Researcher: The surface this nanobody covers centres on a strand of a DUF503 domain-containing protein from Aminobacterium and extends to nearby loops and acidic helix residues.

The target is: MKNNESILPYVGFFQVQIDIPACRSVKERRQVVRSLIDKIRRRWNVSAIDLGPENRWDQAYLAFSLVGTSYGMCKDRIEALKNFLEREEEMATFNIIHFWQEVDAYGDLSDAED

The starting nanobody is: EVQLVESGGGLVQPGGSLRLSCAASGFDFENWSMSWVRQAPGKGLEWIGRIGIGGSTKYNPSLKSLVTISRDNSKNTLYLQMNSLRAEDTATYYCARPGVYLYGGRLYISGTAYWGQGTTVTVSS

A model of the two together, with the target as the first chain:
Amino acid sequence: MKNNESILPYVGFFQVQIDIPACRSVKERRQVVRSLIDKIRRRWNVSAIDLGPENRWDQAYLAFSLVGTSYGMCKDRIEALKNFLEREEEMATFNIIHFWQEVDAYGDLSDAED
Amino acid sequence: EVQLVESGGGLVQPGGSLRLSCAASGFDFENWSMSWVRQAPGKGLEWIGRIGIGGSTKYNPSLKSLVTISRDNSKNTLYLQMNSLRAEDTATYYCARPGVYLYGGRLYISGTAYWGQGTTVTVSS
Repeated sequence: MKNNESILPYVGFFQVQIDIPACRSVKERRQVVRSLIDKIRRRWNVSAIDLGPENRWDQAYLAFSLVGTSYGMCKDRIEALKNFLEREEEMATFNIIHFWQEVDAYGDLSDAED
Repeated sequence: EVQLVESGGGLVQPGGSLRLSCAASGFDFENWSMSWVRQAPGKGLEWIGRIGIGGSTKYNPSLKSLVTISRDNSKNTLYLQMNSLRAEDTATYYCARPGVYLYGGRLYISGTAYWGQGTTVTVSS
């Protein structure tokens, strides 16, 4: 017997603020951020972007998104990314300052219509 | 509203130990790095250390053997354990959001930093 629950797409969204106190140029900042994003993309199927600011070489805001079939799937993947970032912090020249995360269902198509 | 409230200060004899607490409210404590700093009378700010969101710690090398920073995310509370206290440890102790990092002898502080009012520790024989 099939369960009659709605199939909802979930989006997991995750932001991290980092400081790069040893960084001495915009070029060096870009190298640190690009290296980190590349490591993440190699391991996870995520969209990733450097939000800037480009006029500050000692900090960066990064955003990541992923799609899943459940709240739990998205939460688990975000937790894995968070743990990876913490391990990278221990071996790298950046410091993690703040996280923000949200997982939400986006539009059951049947709910958009009346 | 963001609030950080330090407590646990007081008078202690040299060689004694003290545990300071920082109660946090009004923000998602578990998702922020946190730090301790202190200011002795008539002196500038001195970095004690920081604790990351996953519990990893970094300390001022000159204080590393004397202090331990921990956090309890279920209680939104940051802790500083101090041992073998000396007269030069007399200071006002502050907790801060976010973590503060010492690089090249300078404090790096986020522009969104919040500080508590401090708790005073006096070490006197």

With each chain numbered sequentially, how do they meet?

Modeller: Every structure and outcome here is computed, and none of these binders has been made or measured. The nanobody's CDR1 pairs backbone to backbone with target I97 and F99, CDR2 reaches target E86 and E89, and CDR3 tyrosines gather around target P21. Each candidate is built on and compared with the reference, the best design so far.

Researcher: What does Y101I in CDR3 do?

Modeller: It is predicted to diminish binding. The tyrosine lies against target P21 and N95, and a branched isoleucine may fit there less well than a flat ring. The candidate has no reliable pose, so its contacts are unknown.

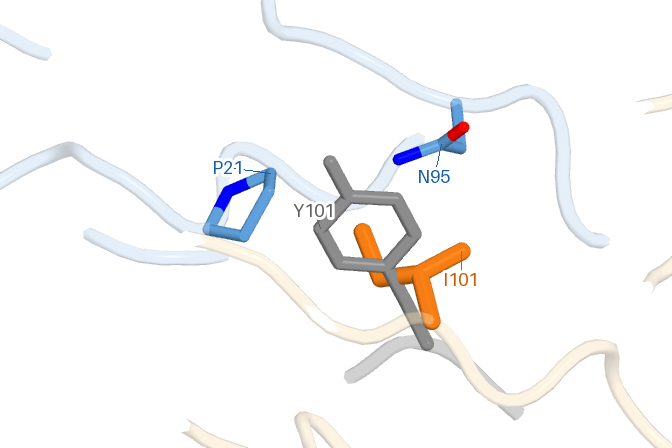
Y101I beside target P21 and N95, with the old side chain gray, the new one orange and target residues blue. The close-ups each come from a single predicted structure, whose polar contacts are dashed; the description keeps to bonds found in a majority of the models.

Researcher: And Y108F, further along CDR3?

Modeller: That scores below the reference. Y108 rests on target P21. Phenylalanine keeps the ring and drops only the hydroxyl, yet the complex becomes uncertain, which the original contact does not explain.

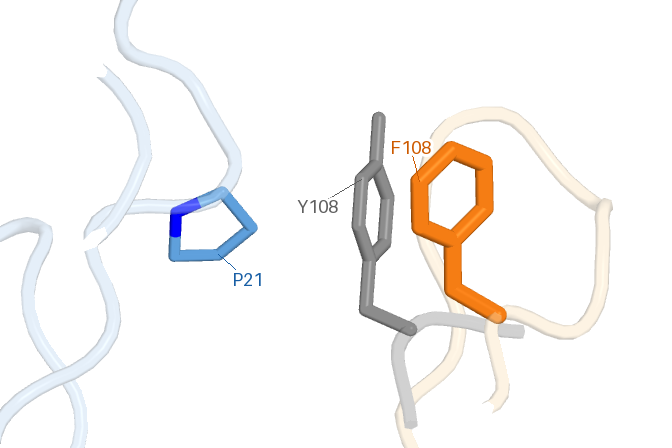
Y108F near target P21, laid onto the reference pose.

Researcher: What about W32S in CDR1?

Modeller: The predicted effect is negative. Tryptophan both presses against target H98 and hydrogen-bonds to it. Serine is probably too small to do both, though the model cannot place it with confidence.

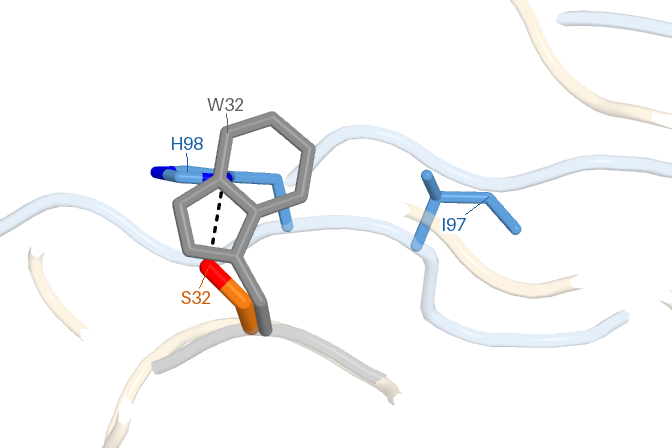
W32S with target I97 and H98.

Researcher: How does a larger ring fare, with Y101W?

Modeller: It comes out behind in the prediction, with no dependable pose. The bulkier indole may not fit where tyrosine meets target P21 and N95.

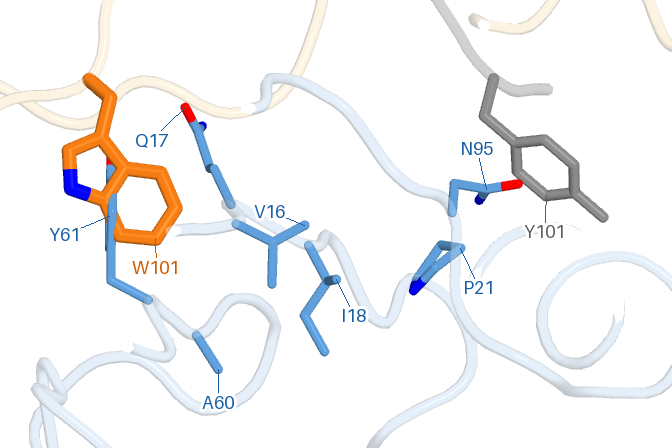
Y101W laid onto the reference pose, among target residues including Q17, P21, Y61 and N95.

Researcher: What happens with Y108G?

Modeller: This mutation is predicted to diminish binding. Glycine removes the ring that touches target P21 and may loosen the loop, although the new arrangement is unresolved.

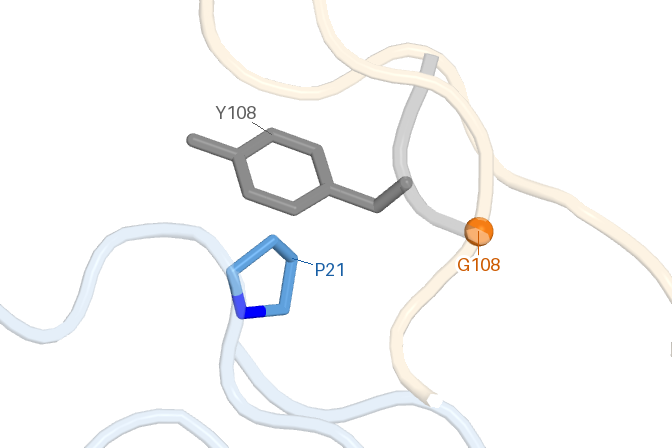
Y108G and target P21, superimposed on the reference pose.

Researcher: And N31W in CDR1?

Modeller: The candidate scores below the reference. N31 hydrogen-bonds to target K82 and lies against target F99, pairing with its backbone. No clear pose emerges with tryptophan, whose bulk could disturb that close approach.

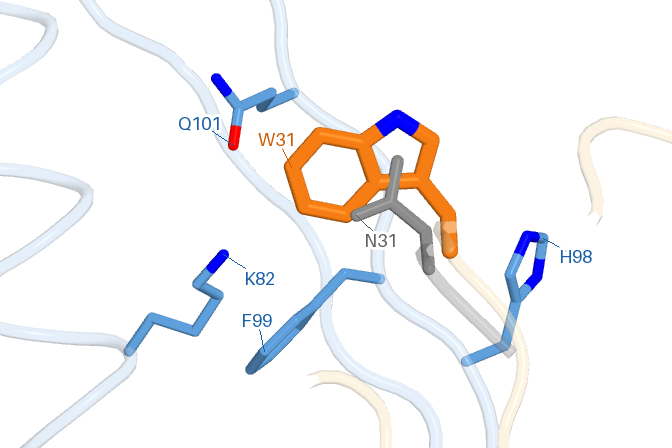
N31W with target K82, H98, F99 and Q101.

Researcher: What does S33G do in the same loop?

Modeller: Its predicted effect is negative. S33 hydrogen-bonds to the backbone of target I97 through both its own backbone and its hydroxyl. Glycine lacks the hydroxyl and may make the pairing too flexible, but its contacts cannot be assigned.

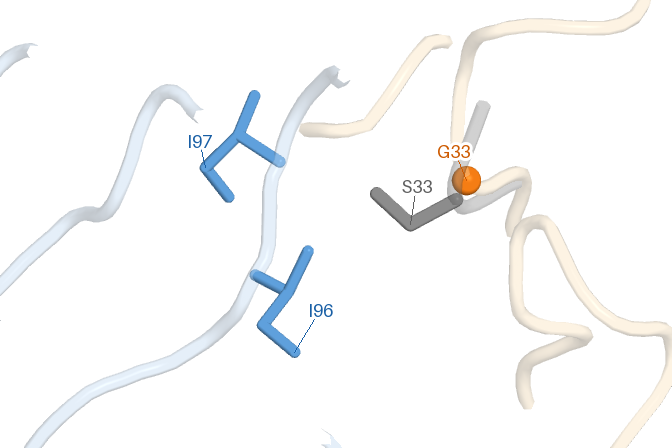
S33G beside target I96 and I97.

Researcher: How about Y101F?

Modeller: It comes out behind in the prediction. A ring remains available for target P21 and N95, yet the pose is uncertain. The hydroxyl may matter in this setting, although it has no hydrogen bond to the target in the reference.

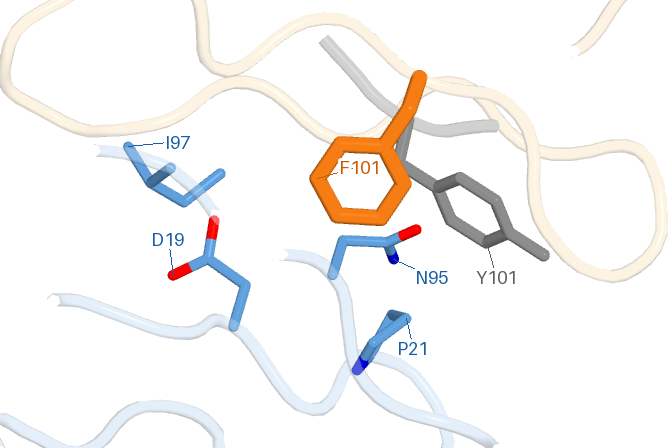
Y101F with target D19, P21, N95 and I97.

Researcher: And W32H?

Modeller: Histidine here is predicted to diminish binding. It is aromatic and can hydrogen-bond, but probably covers target H98 less fully than tryptophan. There is no trustworthy pose to confirm that.

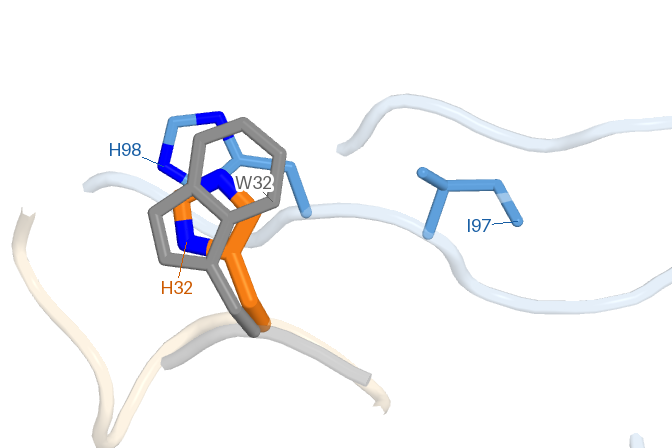
W32H next to target I97 and H98.

Researcher: In CDR2, what does G54D do?

Modeller: It scores below the reference. The glycine backbone hydrogen-bonds to target E86. Aspartate's placement is unclear, but it would plausibly put a negative charge beside that glutamate, and it allows fewer backbone shapes.

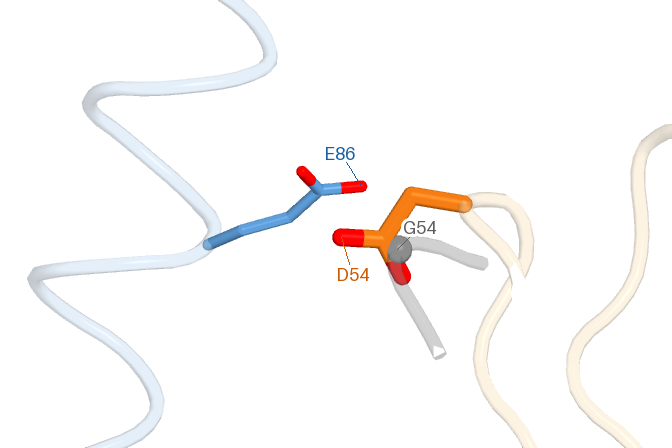
G54D and target E86.

Researcher: What about R50K in CDR2 together with Y108F?

Modeller: The pair's predicted effect is negative. R50 forms a salt bridge with target E89, touches N95 and hydrogen-bonds to the I96 backbone, while binder Y108 meets target P21. Neither replacement is placed reliably. Since Y108F is unfavourable alone, the lysine cannot be singled out.

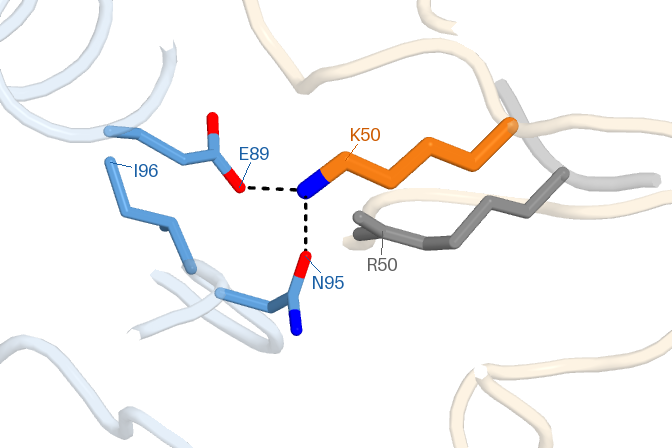
R50K with target E89, N95 and I96.

Researcher: And I53H, also in CDR2?

Modeller: It scores about level with the reference. Isoleucine sits against target E86 and F99. Histidine keeps those contacts, touches target K82 and hydrogen-bonds to E79 and E86, while binder Y103 picks up target T93. The cost of stripping water from polar groups may offset the new bonds. The starting design remains the reference.

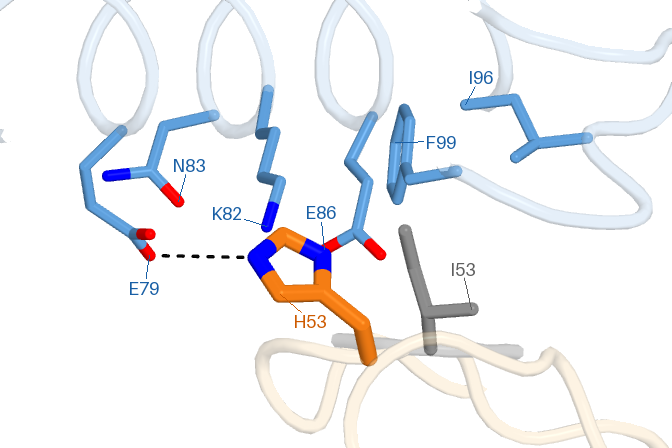
I53H among target E79, K82, N83, E86, I96 and F99.

Researcher: Back in CDR3, what happens with Y103N?

Modeller: The candidate comes out behind in the prediction. Tyrosine lies against target P21 and A22, a small nonpolar patch on a loop. The shorter, polar asparagine probably covers that patch less well, though the pose is too uncertain to show its contacts.

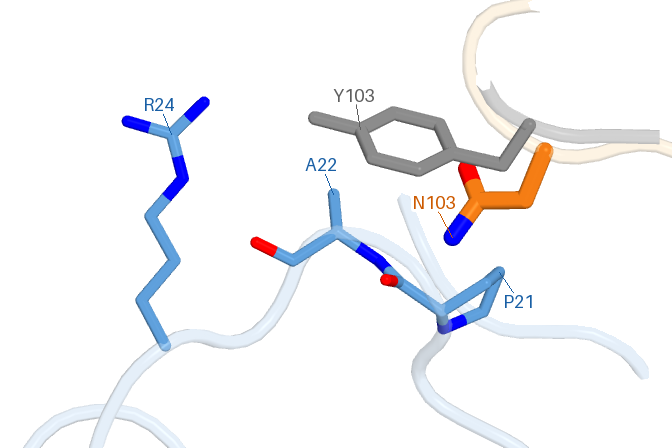
Y103N laid onto the reference pose, near target P21, A22 and R24.

Researcher: What does P98G in CDR3 do?

Modeller: It is predicted to boost binding. Proline rests on target I97, which glycine only grazes. Elsewhere, binder Y101 gains packing and a hydrogen bond with target D19, and binder I53 loses its contact with target E86. Removing proline's rigid ring may let CDR3 settle differently. This candidate becomes the reference.

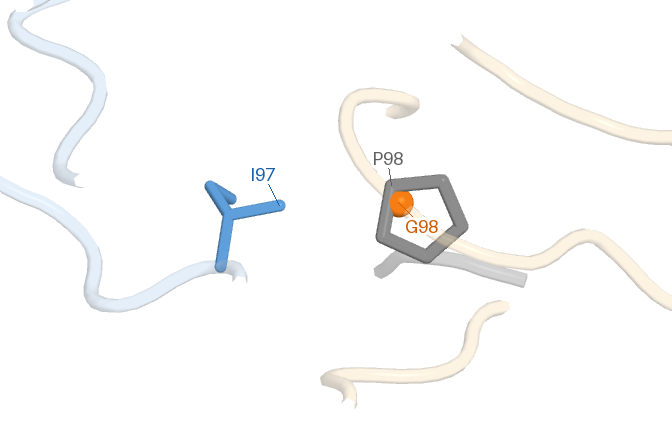
P98G beside target I97.

Researcher: On that background, what about R50S in CDR2 with G111D in CDR3?

Modeller: Together they come out ahead in the prediction. Serine gives up arginine's links to target E89, N95 and I96 and makes no lasting contact. Position 111, previously without a steady partner, now forms a salt bridge with target R56, and binder Y108 gains contact with target D19. The new charge pair may outweigh the losses, but neither mutation is seen alone. Both carry forward.

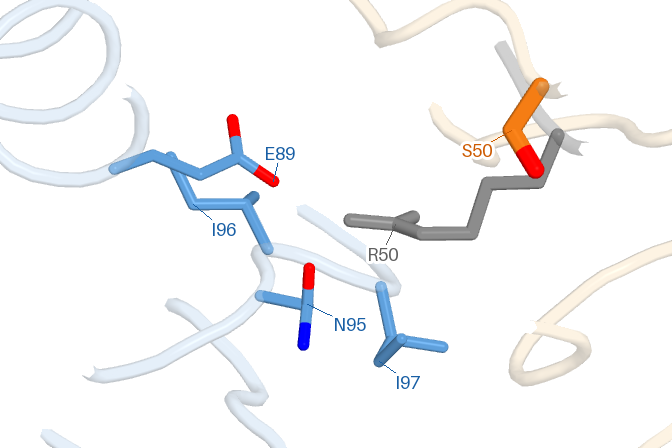
R50S with target E89, N95, I96 and I97.

Researcher: How does W32N fare?

Modeller: It scores below the new reference. Tryptophan here covers target I97 and H98 and hydrogen-bonds to H98, whereas asparagine keeps only the H98 packing. Hydrogen bonds from binder D28 to target H98 and binder Y108 to target D58 also disappear, although binder N31 and I53 gain contacts with target K82. As with serine and histidine, the large indole seems to be missed, so W32 stays.

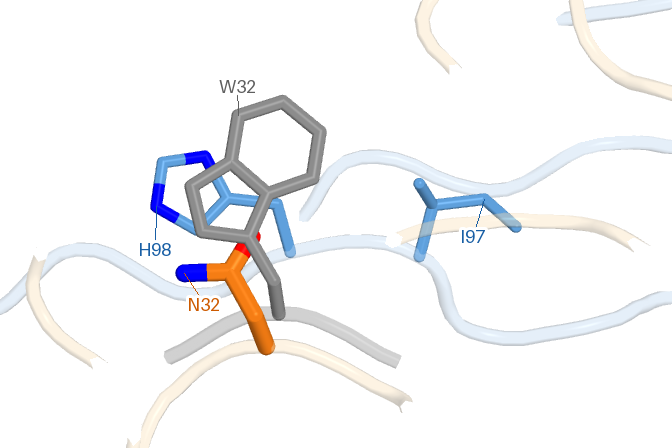
W32N with target I97 and H98.

Researcher: And Y101S?

Modeller: The predicted effect is positive, and the mutation is kept. In this reference tyrosine lies against target D19 and N95, while serine only brushes P21 and N95. Binder S33 gains packing with target I97, and binder K58 gains a salt bridge with target E89. A small side chain may let the rest of the interface seat better. Isoleucine, tryptophan and phenylalanine belong to the starting background, so the contrast could reflect either serine itself or the intervening mutations.

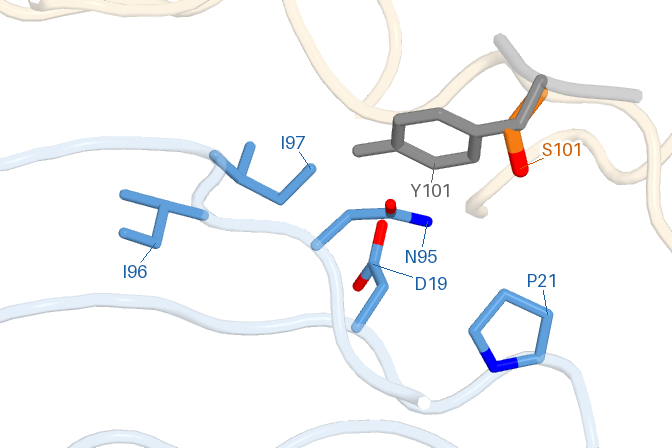
Y101S among target D19, P21, N95, I96 and I97.

Researcher: Which design is best overall?

Modeller: The one carrying R50S, P98G, Y101S and G111D. It scores far above the start, and its predicted interface is moderately confident.

Its sequence is: EVQLVESGGGLVQPGGSLRLSCAASGFDFENWSMSWVRQAPGKGLEWIGSIGIGGSTKYNPSLKSLVTISRDNSKNTLYLQMNSLRAEDTATYYCARGGVSLYGGRLYISDTAYWGQGTTVTVSS

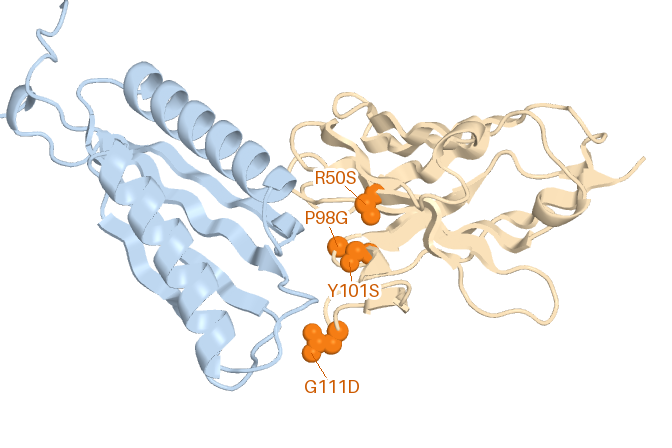
The final complex, with the target pale blue, the binder pale orange and side chains that differ from the start as orange spheres.

Researcher: What does this target want from a binder?

Modeller: The predictions favor a CDR1 that pairs with the target strand, using compact, polar N31 and S33 opposite F99 and I97, with a large W32 over target I97 and H98 and an acidic D28 bonding to H98. In CDR2 they favor glycine at 54 beside target E86 and accept isoleucine or histidine at 53 against F99, while a basic K58 meets target E89.

In CDR3 they favor tyrosines at 103 and 108 around target P21, glycine at 98 and, together with S50, an aspartate at 111 facing target R56. Serine suits 101 in that setting, and a polar T112 bonds to target Q17. The predictions argue against shrinking W32, removing the S33 hydroxyl, replacing Y103 or Y108, or putting tryptophan at 31 or aspartate at 54.